Biochemist: Exposed aromatic rings lie among charged side chains on this target, a BACON domain-containing protein from Mangrovibacterium diazotrophicum. How does a helical minibinder cover the rings without stranding charges away from water?

The target: MKKLVIFLGCVFALVACSNEEQVDGLWDDIIKLSTKEVSLAATGGSATITTEGESWWVYGASLDDDIYYYDAVELDLSSAPYTLDEDQFSIERSDLTTIVVSMDANTTGAERTLIVYLEAGDYFDSIKVTQAAN

The starting binder, 83 residues long: SKEELIELIKEYLKEYEPTFKNQNLQKIFNKAMMMLISAVRNDNLDIGEMAIDFLEHKGEKYPGDPDMEKIEDIGKELFEKIQ

Here is the predicted structure of the unmutated complex.
Amino acid sequence: MKKLVIFLGCVFALVACSNEEQVDGLWDDIIKLSTKEVSLAATGGSATITTEGESWWVYGASLDDDIYYYDAVELDLSSAPYTLDEDQFSIERSDLTTIVVSMDANTTGAERTLIVYLEAGDYFDSIKVTQAAN
Amino acid sequence: SKEELIELIKEYLKEYEPTFKNQNLQKIFNKAMMMLISAVRNDNLDIGEMAIDFLEHKGEKYPGDPDMEKIEDIGKELFEKIQ
Repeated sequence: MKKLVIFLGCVFALVACSNEEQVDGLWDDIIKLSTKEVSLAATGGSATITTEGESWWVYGASLDDDIYYYDAVELDLSSAPYTLDEDQFSIERSDLTTIVVSMDANTTGAERTLIVYLEAGDYFDSIKVTQAAN
Repeated sequence: SKEELIELIKEYLKEYEPTFKNQNLQKIFNKAMMMLISAVRNDNLDIGEMAIDFLEHKGEKYPGDPDMEKIEDIGKELFEKIQ
């Protein structure tokens, strides 16, 4: 059980208020993902996402409740090419503006959600990959 | 409003960051609060939840550190203010 559960309440409250009209964007998206959501079949596969920004890195991922933390400095994740290989998925940065997310076949019987977390300085974004149930 | 929430988060960061004695926890707190700003800006619950998970994960290295208690107290204050 998380010790900081009150912060989770903050997160829900903060984002739930977000339907109001946006003011002029002083907070520029310096990653500019081509898409933030993709779907994969239960049999697995890959999705390719591109960016306009070159100076970002992957700092984490989650597959449902399993969370993966990556040290961008130790692993040199602001460069390319590299691949972060995990048991059920992989995250490839094939060049400075291309990320390829792959998932193995889903054998869990339920939909799986893989989220890849990106950072560029003080700006944060994510890619959500939804994998169909088998 | 989003602007008010973002400004509130920035005020907490400015006020409390210098009060940390553990510089590693200070950096971890800073990053988590910046992640919360992006979560509000982009309507992204996933980033917001990851900010908290990141904070707890990195904080596990410092059991019993008073700066971890400070982070928890900040969360209580922030939650009360956004009610």

Structural biologist: Every structure and outcome here is a computed prediction, not an assay result. Initially, binder helices 2 and 3 lie across target strands bearing Y59, Y69, Y117 and F124, while helices 1, 3 and 4 meet the target's greasy N-terminal stretch. Each mutant is built on the incumbent, the leading design at that point, and compared with it.

Biochemist: Where does K10L+N44D+M50F stand against the starting design?

Structural biologist: Level, by prediction, so nothing carries forward. Binder position 10, in helix 1, holds no lasting contact either way. In the loop, D44 keeps the hydrogen bond to target S126 but brings like charge near target D125. In helix 3, F50 retains methionine's target neighbors, Y59, I67, Y69 and Y117, and adds G60. Small gains and losses could be cancelling.

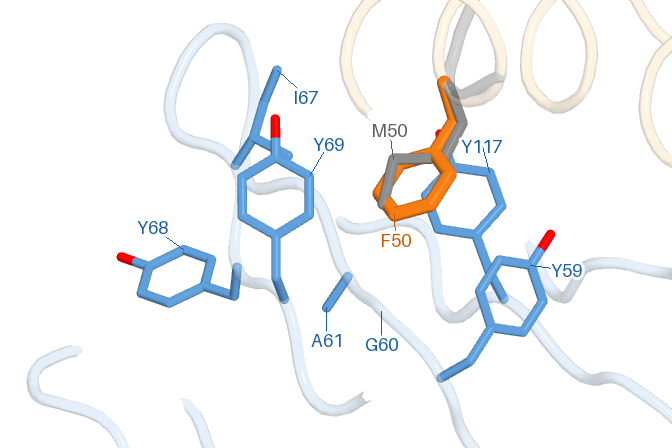
M50F near target Y59, G60, I67, Y69 and Y117, with the old side chain gray, the new one orange and target residues blue. In every panel, a dashed line is a polar contact in that particular model; only those that persist from model to model count as bonds in the text.

Biochemist: Does I6L+K31Y+F79Y bind more or less avidly than the incumbent?

Structural biologist: Far less avidly, in the prediction. In binder helix 2, K31 forms a salt bridge with target E119; tyrosine offers a neutral hydrogen bond instead, while still touching target F124. Binder position 79 loses target I6, G9 and C10, position 6 stays unengaged, and the binder moves. Losing the charge pair may matter, but it isn't isolated.

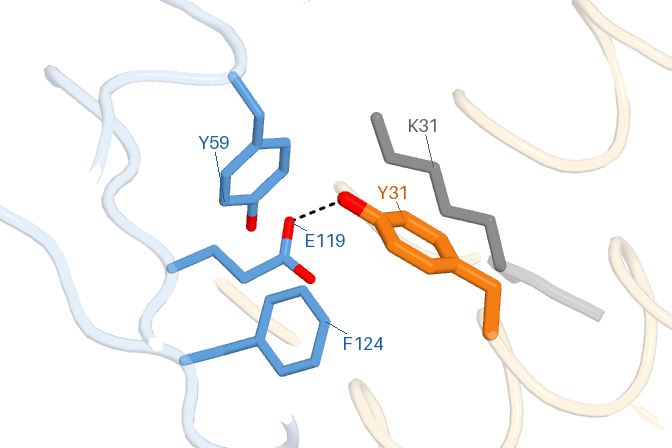
K31Y with target Y59, E119 and F124.

Biochemist: Does M50F alone bind more tightly or more loosely?

Structural biologist: Neither; it is expected to bind about as well. The ring again reaches target G60 within the patch of tyrosines and isoleucine. Either hydrophobic side chain seems to cover it adequately, and the incumbent stays.

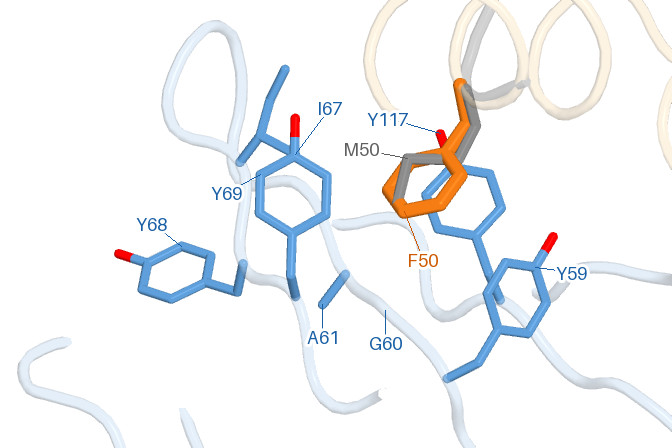
M50F among target Y59, G60, I67, Y69 and Y117.

Biochemist: True or false: R41Q makes a weaker binder.

Structural biologist: False; predicted binding hardly moves, and it isn't kept. In binder helix 2, arginine rests against target W27. Glutamine instead touches target G25 and hydrogen-bonds to the backbone of L26 and W27. An amide suits exposed loop backbone, but the trade looks even.

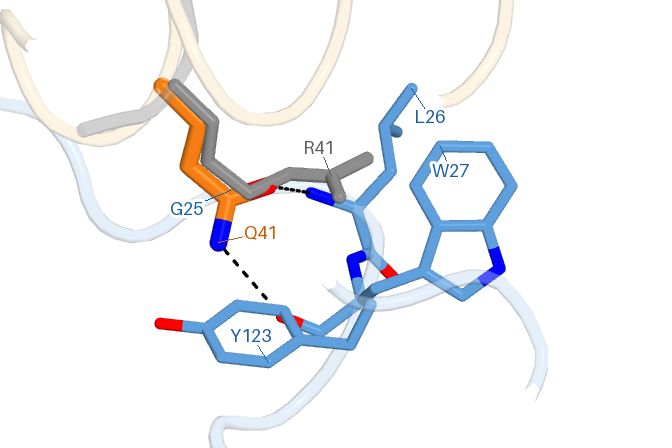
R41Q beside target G25, L26 and W27.

Biochemist: Say whether D53S+L78F+F79I raises binding.

Structural biologist: It doesn't; it lowers predicted binding. Binder S53, in helix 3, keeps a backbone hydrogen bond with target Y69 but gives up aspartate's salt bridge to target K2 and contact with I67. In helix 4, F78 moves from target C10 to F7 and V11, and I79 swaps target G9 for F7. Helix 3 also loses some hold on that N-terminal stretch. The blame can't be divided.

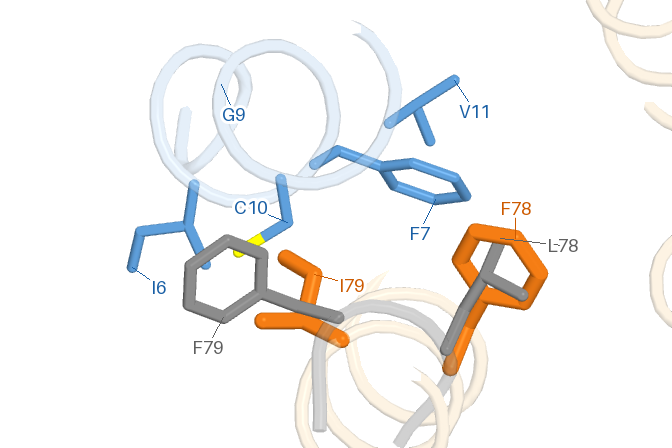
F79I and L78F with target I6, F7, G9, C10 and V11.

Biochemist: Does K10L+F54S+F79S hurt binding?

Structural biologist: Yes, the prediction is that it hurts. Binder F54, in helix 3, lies against target Y69, and F79 against target I6, G9 and C10. Neither serine maintains those contacts, L10 adds none, and the binder slides. Removing both rings plausibly uncovers hydrophobic surface, though their separate costs are unknown.

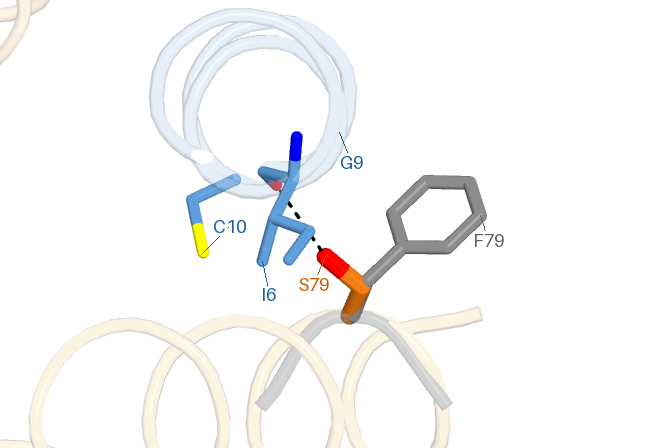
F79S with target I6, G9 and C10.

Biochemist: Where does M35K+L45K+D46E stand relative to the incumbent?

Structural biologist: Behind it, as computed, and docked differently. Binder M35, in helix 2, covers target Y59 and F124; lysine goes to target Y69 and D71 instead. In helix 3, K45 abandons leucine's target partners V11, F12 and V15, and E46 loses target I115 and the K128 salt bridge. Charges probably fit those greasy sites poorly, but rearrangement obscures the individual effects.

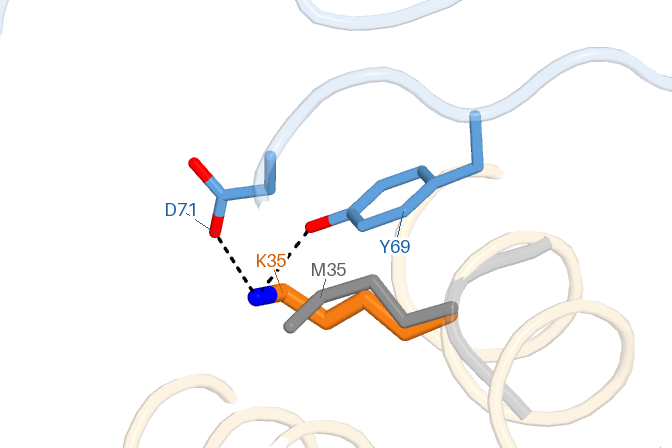
M35K with target Y69 and D71, the old binder overlaid on the new pose.

Biochemist: Is E3Q+R41H+E49K more or less avid?

Structural biologist: Less avid, by prediction. Binder Q3 now grazes target V23. H41 keeps target W27, bonds to its backbone and adds V23. K49, in helix 3, meets target F12, where glutamate only brushed L8 and V11. Although binder E56 and E72 lose interactions with target L4, the contacts give no clear explanation.

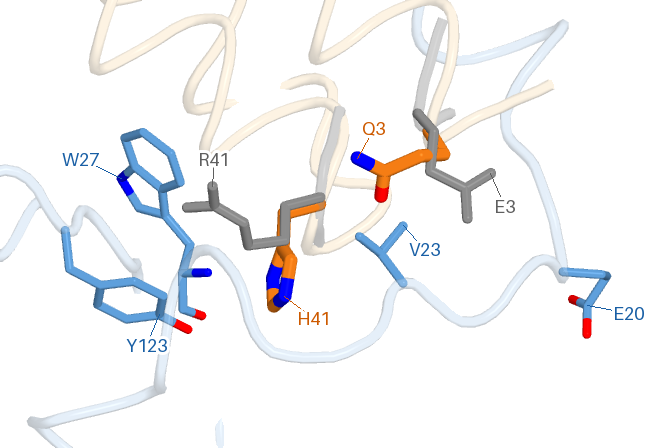
R41H and E3Q with target E20, V23, W27 and Y123.

Biochemist: Does D46P bind more tightly or more loosely?

Structural biologist: Much more loosely, according to the prediction. Proline still touches target I115, but the salt bridge to target K128 disappears. That suggests the carboxylate matters here, early in binder helix 3. Proline also lacks a backbone NH and constrains the chain, which could add to the cost.

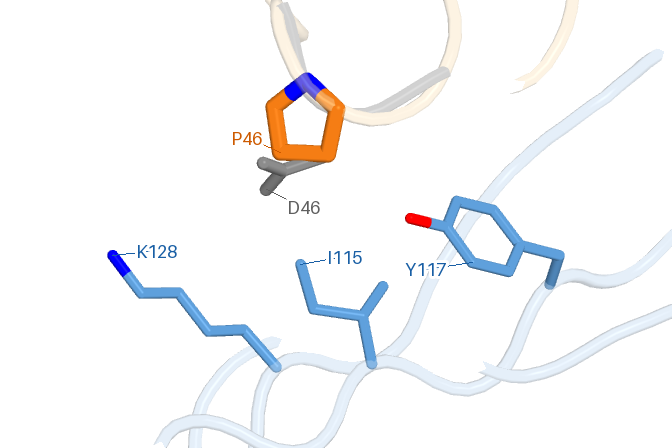
D46P with target I115, Y117 and K128.

Biochemist: True or false: F54E weakens binding.

Structural biologist: False, it is predicted to become a stronger binder, and F54E becomes the incumbent. Glutamate lies against target Y69 just as phenylalanine does. Its methylenes can touch a ring while its charge stays in water, but the unchanged contacts don't account for the gain.

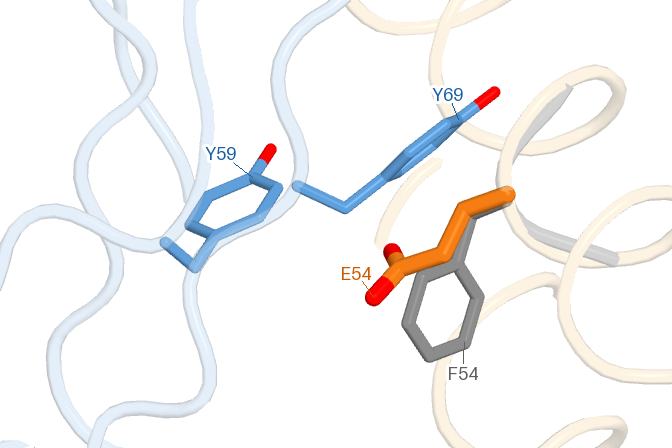
F54E with target Y59 and Y69.

Biochemist: Say whether L5V+I9L+L36W raises binding over that incumbent.

Structural biologist: It doesn't; computed binding falls, and the binder sits differently. In helix 1, positions 5 and 9 both leave target L14, with V5 meeting target M1 and L9 skimming L8. In helix 2, W36 presses against target L8 and F12, where leucine only grazed F7, V11 and L14. Its bulk might force the rearrangement, but it doesn't come alone.

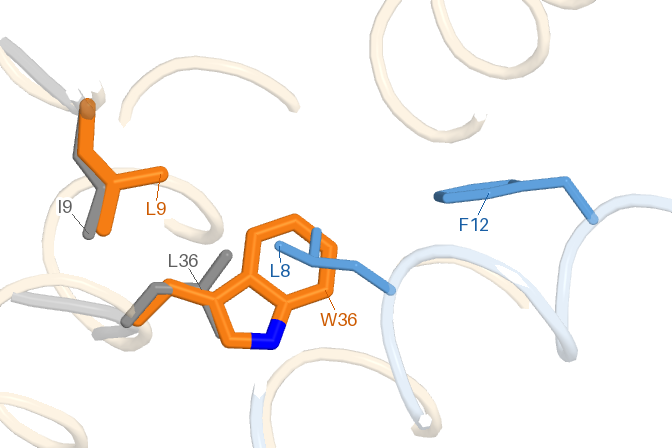
L36W and I9L with target L8 and F12, the old binder overlaid on the new pose.

Biochemist: Does M33F+D46N+H57Q hurt?

Structural biologist: Yes, predicted binding suffers badly. Binder position 33, in helix 2, loses target F7, while Q57, in helix 3, preserves histidine's contact with target Y69. The binder shifts somewhat. N46 keeps target I115 but, being neutral, cannot form the K128 salt bridge. That echoes D46P and points to the charge, though the other substitutions may contribute.

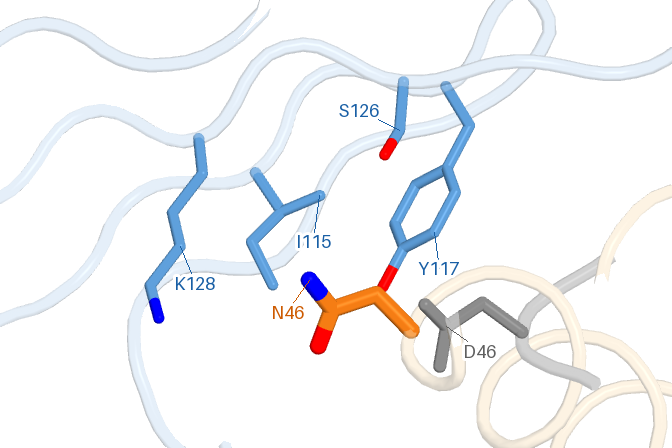
D46N with target I115, Y117, S126 and K128.

Biochemist: Where does L5M stand?

Structural biologist: Level with the incumbent in the prediction, so it isn't adopted. Binder M5 retains target L14 and extends to C17. A little more hydrophobic contact from helix 1 apparently buys nothing appreciable.

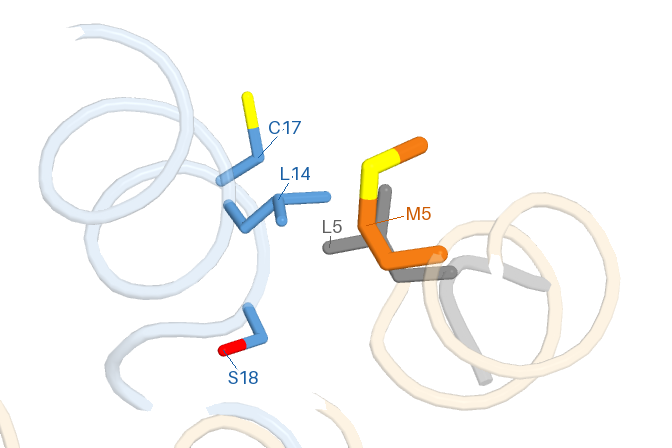
L5M with target L14, C17 and S18.

Biochemist: Does E54Y bind more or less avidly?

Structural biologist: About equally avidly, as modelled, and glutamate stays. The tyrosine only skims target Y69, the binder moves a little, and binder K31 loses target Y59. Since tyrosine matches glutamate, the earlier gain can't simply reflect removing a ring or adding a charge. Both have polar tips that phenylalanine lacks, which might suit this position.

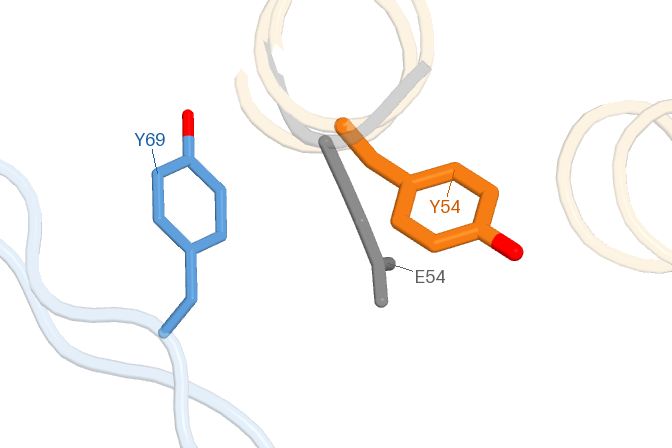
E54Y with target Y69, the old binder overlaid on the new pose.

Biochemist: Is D43P tighter or looser?

Structural biologist: Looser, the prediction says. Binder D43, in the loop between helices 2 and 3, makes only glancing contact with target V15, S18 and N19. Proline holds none, and the binder docks another way. With so little direct contact to lose, altered loop geometry is a plausible cause.

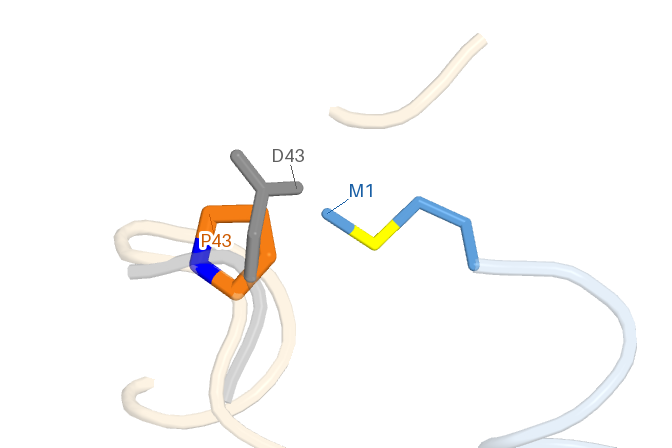
D43P with target M1, the old binder overlaid on the new pose.

Biochemist: True or false: R41Q+M50F+D53S makes a weaker binder.

Structural biologist: False; predicted binding strengthens, and all three join F54E in the incumbent. Binder position 41 exchanges a salt bridge, here with target D28, for contact with L26 and W27 and a hydrogen bond to the W27 backbone. F50 adds target G60. S53 sheds target K2 and I67 but keeps its backbone bond with Y69. The binder resettles, and its D46 gains a backbone hydrogen bond with target Y117.

Biochemist: Which substitution deserves the credit?

Structural biologist: None is isolated here. R41Q and M50F are each neutral on the starting design, and D53S otherwise appears only in a losing combination. They may help jointly, or depend on binder E54.

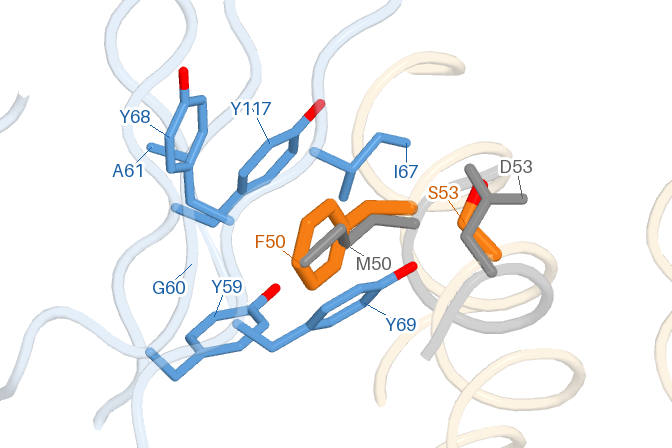
M50F and D53S with target Y59, G60, I67, Y69 and Y117.

Biochemist: Say whether N44D raises binding now.

Structural biologist: It doesn't; it is expected to lower it. The binder's loop loses its hydrogen bond to target S126, and the complex rearranges. Repulsion from target D125 is possible, since the first mutant places these acids close together. That mutant tolerates D44, however, so the penalty seems to depend on context.

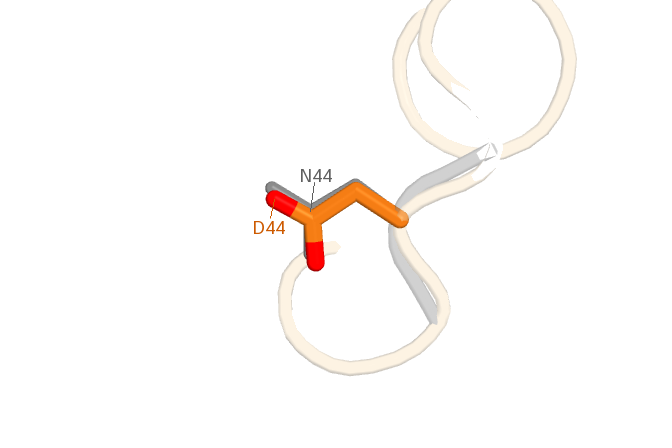
N44D, with the old binder overlaid on the new pose and no target residue near enough to draw.

Biochemist: Does E3Q+M35E+I47V hurt binding?

Structural biologist: Yes, severely in the prediction, with a different docking arrangement. Binder position 3 is unengaged before and after. E35 leaves target Y59 and F124 for Y69, and the shorter V47, in helix 3, loses target F124 and D125. Both changes remove hydrophobic cover from F124, a likely cost, though neither is tested singly.

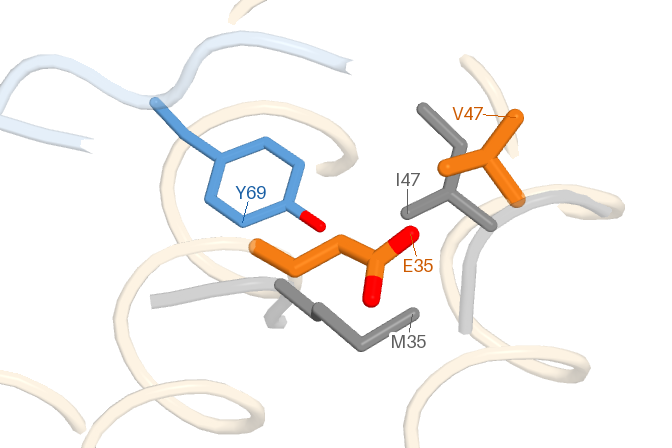
I47V and M35E with target Y69, the old binder overlaid on the new pose.

Biochemist: Where does K10L by itself stand?

Structural biologist: Level, as computed, so the incumbent stays. Binder K10 brushes target G25 and W27, whereas leucine settles against V23. Meanwhile, binder K31 loses target Y59 and binder M34 loses target F124, perhaps offsetting any gain.

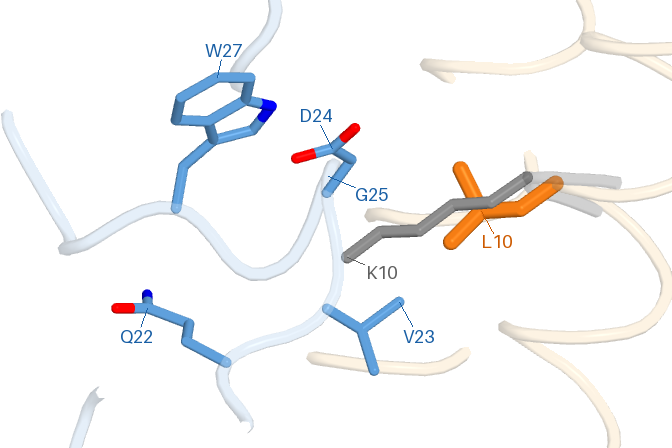
K10L with target V23, D24, G25 and W27.

Biochemist: Which design is best overall, and what does this target want?

Structural biologist: The predictions favor R41Q+M50F+D53S+F54E, which ranks above the start and has a confidently modelled interface.

Its sequence: SKEELIELIKEYLKEYEPTFKNQNLQKIFNKAMMMLISAVQNDNLDIGEFAISELEHKGEKYPGDPDMEKIEDIGKELFEKIQ

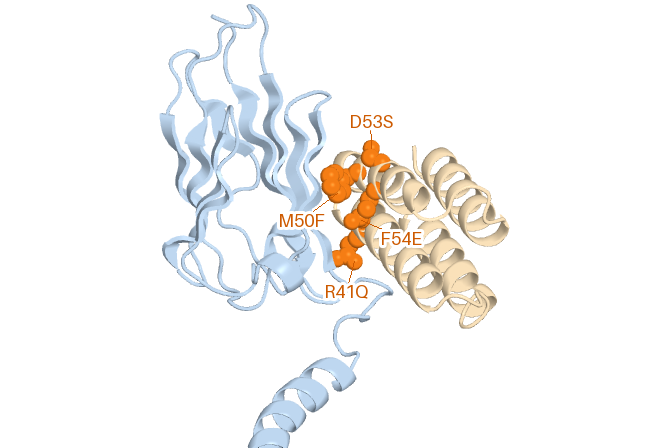
The final complex, with the target pale blue, the binder pale orange and side chains differing from the start as orange spheres.

Structural biologist: Binder helices 2 and 3 carry that interface, and the target's N-terminal stretch no longer features. The predictions favor hydrophobic cover for the target's rings: binder M35 on Y59 and F124, I47 on F124, M34 and I37 on W27, and phenylalanine or methionine at 50 amid Y59, I67, Y69 and Y117. Binder S53, E54 and H57 line target Y69, with a polar-tipped side chain preferred at 54.

Around that cover, they favor matched polar partners. The clearest is binder D46 with target K128; binder K31 with target E119 is less certain. Binder S38 and N42 hydrogen-bond to the target's F124 backbone, Q41 to its W27 backbone, and N44 to its S126.

They argue against losing aspartate at binder position 46, putting proline at 43, or adding an acid at 44 in the final design. Charge at 35 and a smaller residue at 47 also look risky, though only from combined mutants. Extra hydrophobic contact from helix 1 brings no predicted benefit.